# Designing an antibody Fv against the toxin CcdB

This site on the toxin CcdB from Alphaproteobacteria posed a problem of mixed chemistry. Arginines lay near glutamates, and a polar loop adjoined hydrophobic strand residues, so a side chain that suited one neighbour could be at odds with the next. All structures and binding effects described here were predicted by computation, and none was measured in a laboratory.

Target sequence: MAVFSVHRIRQTAQRVVVLQYPGLDTGPALMVAPLYPAEAKLELEVVTPRVEIGGEAFLVATHLMAAVHRGDLGAAETSLAAYEYPIAKAINRLFFGI

Starting Fv: VH: DVKLVESGGGLVKLGGSLKLSCAASGFTFSDYYMSWVRQTPEKRLELVATIDLDGSETYHPDTMKGRFTISRDNAKNTLYLQMSSLKSEDTALYYCARLPRDYPSTYDYWGQGTTLTVSS VL: DVVMTQTPLSLPVSLGDPASISCRSSQSVVDIFGFTYLHWYLQKPGQSPKLLIYKVDNRASGVPDKFSGSGSGTDFTLKISRVEAEDQGVYFCSQGLKLLATFGGGTKLEIK

Numbering runs sequentially along each chain, without a standard antibody scheme. Each mutant was made from the working design, the best one up to that point, and compared with it.

1. The heavy-chain R101S mutant, modelled in complex with the target, was seemingly a stronger binder. In CDR-H3, the arginine had placed its positive charge close to target R15. Serine removed that pairing and made backbone hydrogen bonds to target R8 and R15, while heavy-chain E57 settled against target R10. Relief of repulsion may have helped in this version of the loop. The change was kept.

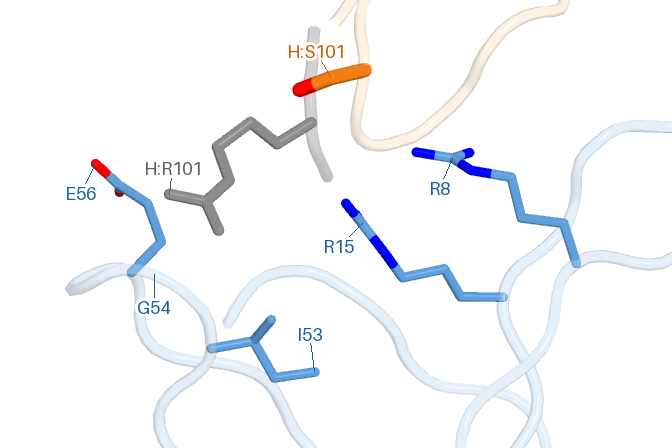
Heavy-chain R101S is shown near target R8, R15 and E56, with the old side chain gray, the new one orange and target residues blue. These views use one predicted model apiece and draw its polar contacts as dashes; the discussion ignores those that don't recur across predictions.

2. In the heavy-chain P100D mutant, predicted recognition of the target improved over the working design. Neither residue at this CDR-H3 position made a lasting target contact. Nearby, however, heavy-chain D102 gained a salt bridge with target R15, and heavy-chain Y103 came to rest on target P37 and hydrogen-bonded to target E39. Replacing the rigid proline plausibly let the loop present these neighbours better. This change also joined the working design.

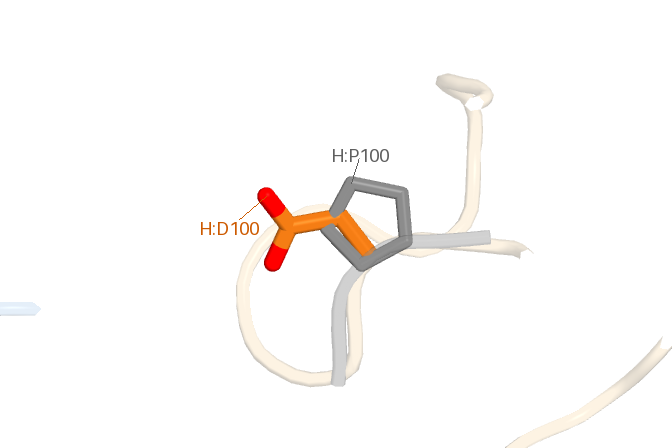
Heavy-chain P100D is shown with no target residue near enough to draw.

3. The heavy-chain S101R change seemed to do nothing to computed binding. The restored arginine kept the backbone hydrogen bond to target R8 but exchanged the one to target R15 for a close approach of like charges. Its earlier disadvantage therefore appeared to depend on the surrounding loop, which now carried heavy-chain D100. Serine stayed.

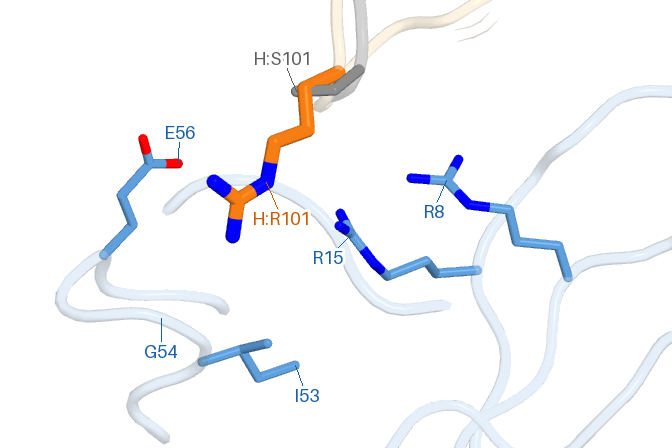
Heavy-chain S101R is shown near target R8, R15 and E56.

4. The predicted effect of light-chain I32Y was that binding got much weaker. The CDR-L1 isoleucine had only grazed target I9, A66 and V68, whereas tyrosine lay against target I9 and V68 and hydrogen-bonded to target D72. These added contacts did not explain the loss, although the ring may have been awkward to accommodate. Isoleucine was retained.

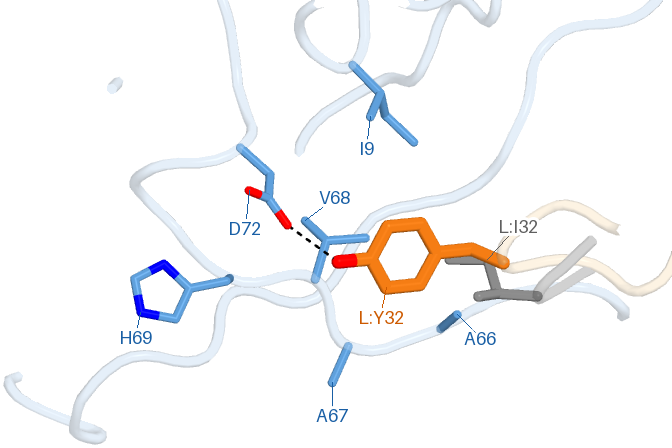
Light-chain I32Y is shown with target I9, A66, V68 and D72.

5. The light-chain K98S/L99N substitutions reduced predicted affinity for the target. In CDR-L3, position 98 remained marginal. Leucine 99 had rested against target Q11, T12 and A13; asparagine gave up A13 but hydrogen-bonded to the target backbone at R10 and Q11. Heavy-chain Y33 traded packing against target R8 for a hydrogen bond to the target R10 backbone, and light-chain F33 lost target Q14. The new hydrogen bonds apparently did not repay the lost packing, and the pair was dropped.

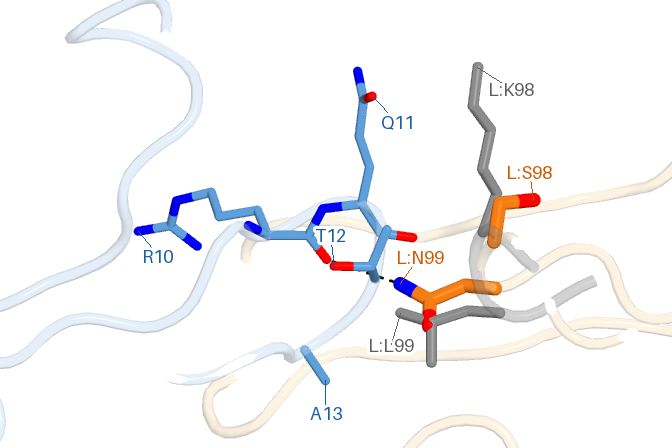
Light-chain K98S/L99N is shown beside target R10, Q11, T12 and A13.

6. Modelled binding after heavy-chain Y33R was greatly reduced. The CDR-H1 tyrosine had lain against target R8 and A13. The mutant could not be placed reliably on the target, so its contacts were unknown, but a positive charge near target R8 was a possible liability. Tyrosine stayed.

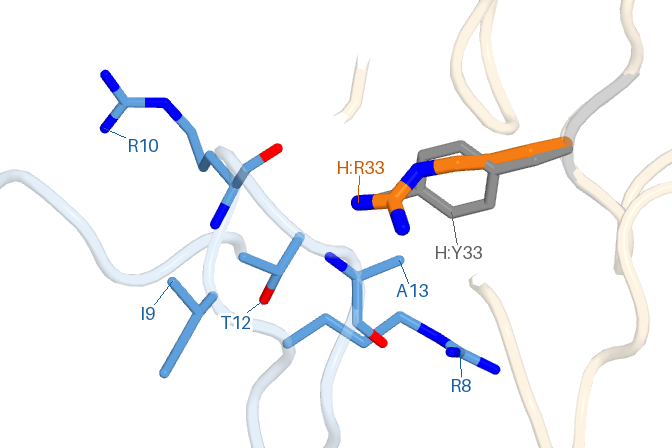
Heavy-chain Y33R, laid onto the earlier design's pose, is shown near target R8, R10 and A13.

7. The light-chain F33Y/Y54E mutant, modelled with the target, was seemingly a far weaker binder. In CDR-L1, F33 had nestled among target I9, Q14, V16, P34, L64 and A66, whereas tyrosine reached only target P34, Y36 and L64. Framework position 54 lost its hydrogen bond to target E39, which instead formed a salt bridge with light-chain K55. Light-chain F35 and Y37 also lost their contacts with target L64 and Q14, respectively. A hydroxyl may have suited the largely nonpolar patch poorly, but neither change was tested alone. Both were discarded.

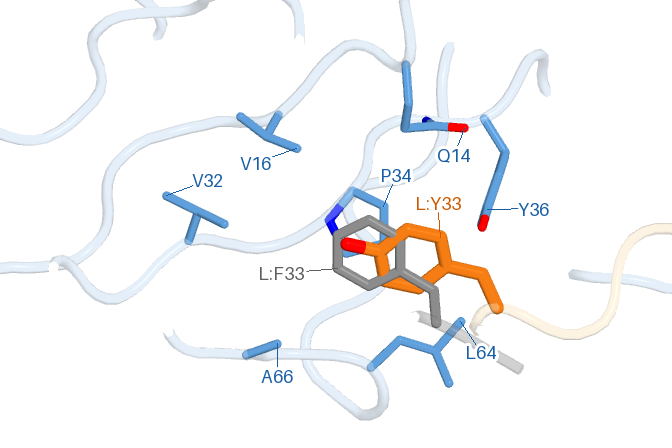
Light-chain F33Y is shown among target V16, P34, Y36, L64 and A66.

8. In the heavy-chain S101E/D102N mutant, computed recognition was about equal to that of the working design. Glutamate 101 took over the salt bridge to target R15 from D102, along with its unfavourable closeness to target E56. Asparagine 102 hydrogen-bonded to both and lay against target P37 and F58. The negative charge had in effect moved one position, probably leaving the balance intact. The pair was not adopted.

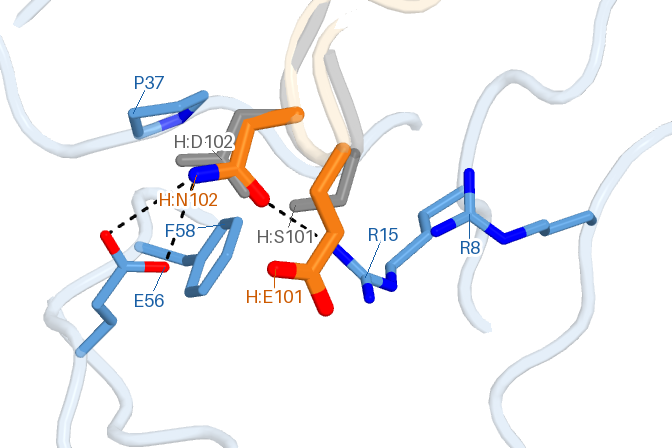
Heavy-chain S101E/D102N is shown with target R8, R15, P37, E56 and F58.

9. The light-chain K98R change seemed to make no difference to predicted binding. Lysine had brushed target Q11 and T12, and arginine leaned more fully on Q11. That contact apparently added little, and lysine remained.

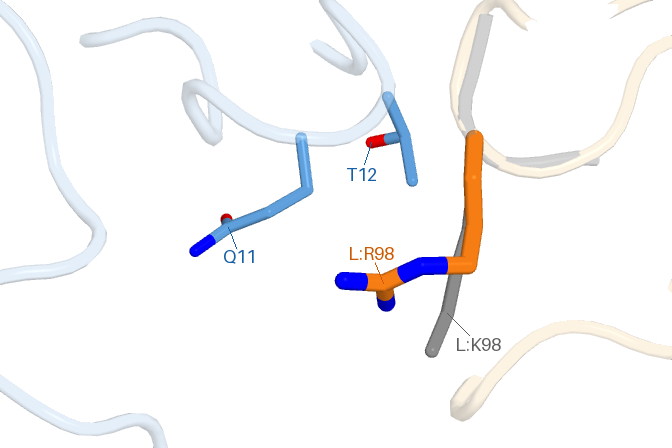
Light-chain K98R is shown beside target Q11 and T12.

10. The expected effect of light-chain F35L was that binding got neither stronger nor weaker. This CDR-L1 phenylalanine had covered target Y36, L42 and L64. The smaller leucine kept only target Y36, while light-chain F33 gained contact with target V32, perhaps in compensation. The working design kept phenylalanine.

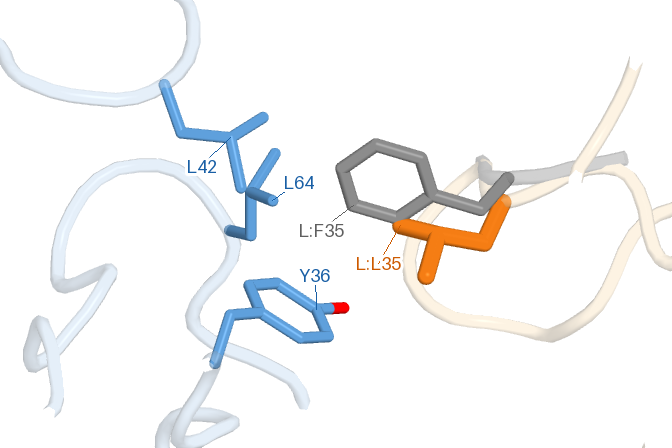
Light-chain F35L is shown with target Y36, L42 and L64.

11. The light-chain F33L/L99H substitutions sharply reduced computed affinity. Of the broad patch under F33, leucine reached only target I9. Histidine preserved the packing of L99 and added a hydrogen bond to the target R10 backbone. Light-chain I32 gained contacts, but heavy-chain Y33 and S101 lost interactions with target R8, and heavy-chain Y59 lost its bond to target R10. Removal of the phenyl ring seemed the likelier cause, although the paired changes left that unproven. Neither was kept.

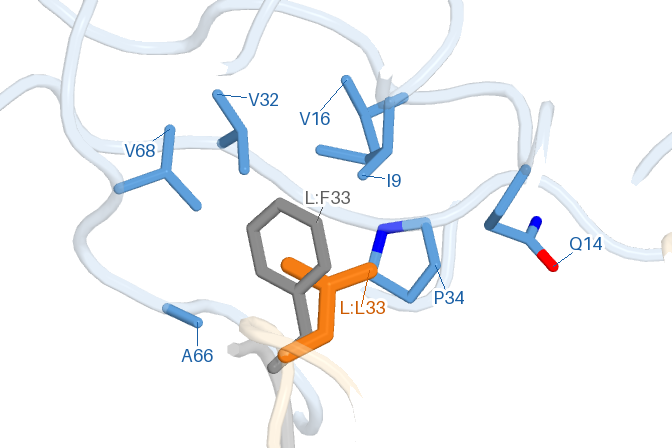
Light-chain F33L is shown near target I9, V16, P34 and A66, with the old binder laid onto the new pose.

12. Predicted binding after heavy-chain E57D with light-chain Y37Q was improved. In CDR-H2, the shorter aspartate kept the salt bridge to target R10 without lying against it. In CDR-L1, glutamine gave up the tyrosine's hydrogen bond to target Q14 and found no stable target partner. Heavy-chain Y59 gained packing against target Q11, while light-chain L99 lost target A13. These contacts did not clearly account for the gain, and neither change could be credited alone. Both entered the working design.

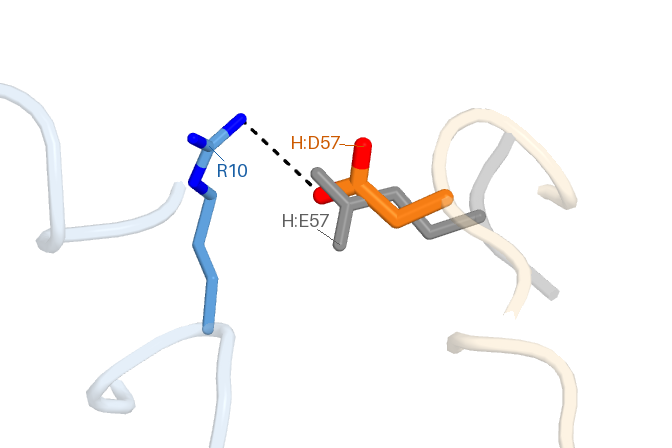
Heavy-chain E57D is shown beside target R10.

13. The heavy-chain L53A mutant, modelled in the complex, was seemingly no different as a binder. The CDR-H2 leucine had only skimmed target R8 and E77, so alanine's lack of contact probably cost little. Leucine was left in place.

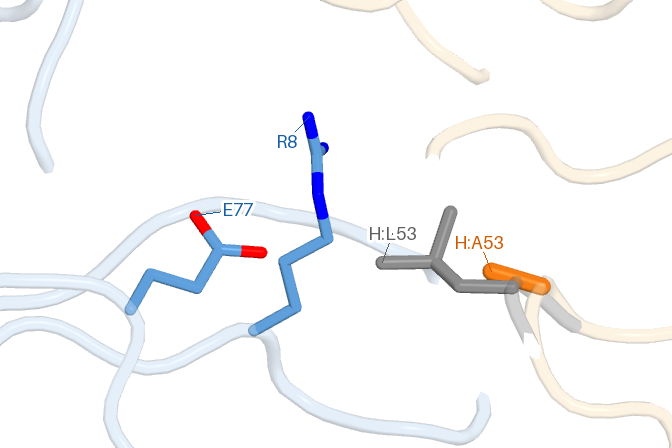
Heavy-chain L53A is shown near target R8 and E77.

14. In the light-chain K98Q mutant, predicted recognition roughly matched that of the working design. Glutamine, like lysine, made only glancing contact with target Q11 and T12, suggesting that the positive charge was dispensable here. The change was not carried forward.

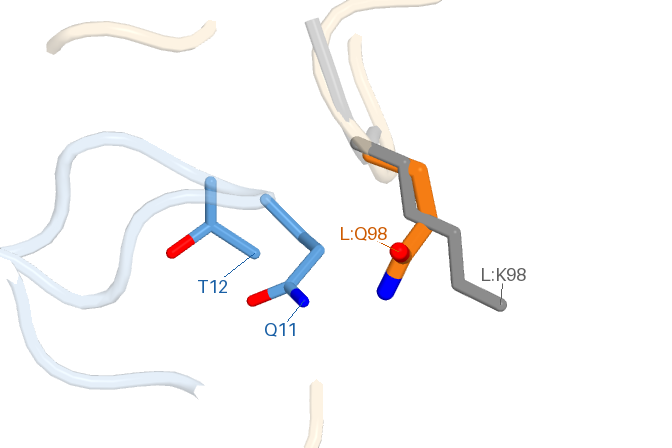
Light-chain K98Q is shown beside target Q11 and T12.

15. The heavy-chain Y33Q change seemed to hurt modelled binding. Tyrosine had rested on target A13, which glutamine scarcely reached. Together with the arginine mutant, this suggested that a flat ring suited the position better than a flexible polar side chain. Tyrosine was retained.

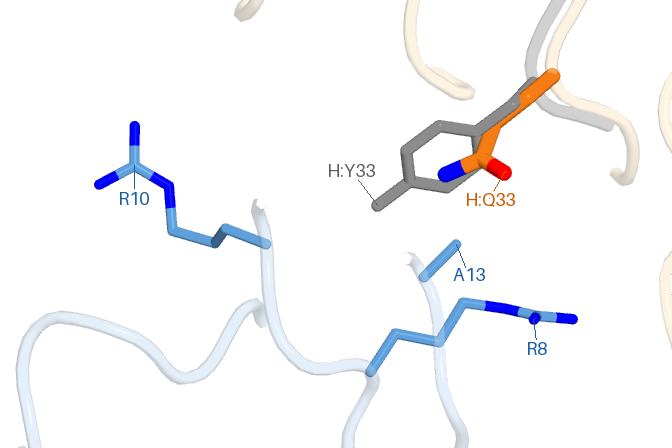
Heavy-chain Y33Q is shown with target R8, R10 and A13.

16. The computed effect of heavy-chain Y59N was that binding stayed about the same. The CDR-H2 tyrosine had hydrogen-bonded to the target R10 backbone and leaned on target Q11; asparagine kept only a faint contact with Q11. New packing of heavy-chain Y33 against target R10 may have offset the loss. The working design was unchanged.

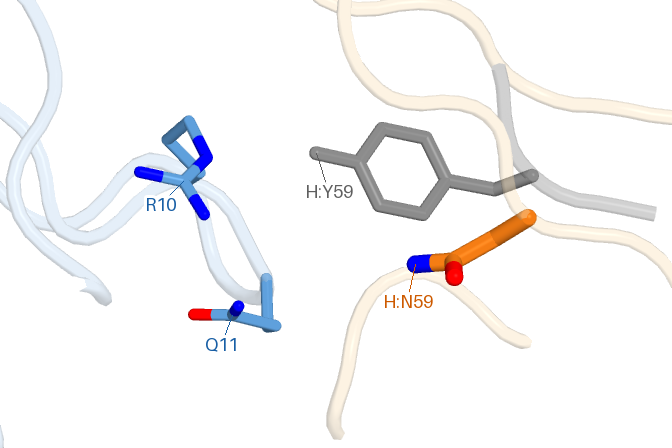
Heavy-chain Y59N is shown beside target R10 and Q11.

The best design overall came from mutant 12 and carried heavy-chain E57D/P100D/R101S with light-chain Y37Q. It was predicted to bind far better than the starting Fv, with a confidently modelled interface.

Final Fv: VH: DVKLVESGGGLVKLGGSLKLSCAASGFTFSDYYMSWVRQTPEKRLELVATIDLDGSDTYHPDTMKGRFTISRDNAKNTLYLQMSSLKSEDTALYYCARLDSDYPSTYDYWGQGTTLTVSS VL: DVVMTQTPLSLPVSLGDPASISCRSSQSVVDIFGFTQLHWYLQKPGQSPKLLIYKVDNRASGVPDKFSGSGSGTDFTLKISRVEAEDQGVYFCSQGLKLLATFGGGTKLEIK

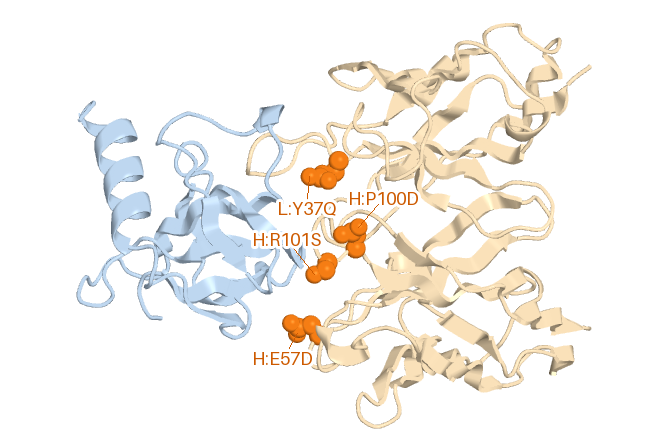
The whole final complex is shown with the target pale blue, the binder pale orange and the side chains that differ from the start as orange spheres.

The predictions favoured aromatic packing from both chains: phenylalanine at light-chain 33, against the patch around target V16, P34 and L64, and tyrosine at heavy-chain 33, over target A13. Leucine at light-chain 99 appeared to suit target Q11 and T12, although the evidence for both light-chain positions came from paired changes.

Around this packing, the favoured design matched the target's charges. Heavy-chain D57 paired with target R10, heavy-chain D102 with target R15, and light-chain D57 with target K41, while heavy-chain Y103 and light-chain Y54 hydrogen-bonded to target E39. Aspartate was preferred to proline at heavy-chain 100, probably through its effect on the loop, after which position 101 accepted serine or arginine. Heavy-chain 53 and 59 and light-chain 35 and 98 tolerated the single changes tried.

The predictions argued against tyrosine at light-chain 32, flexible polar or positive side chains at heavy-chain 33, and changes that pulled light-chain 33 off its hydrophobic patch, even when new polar contacts formed elsewhere.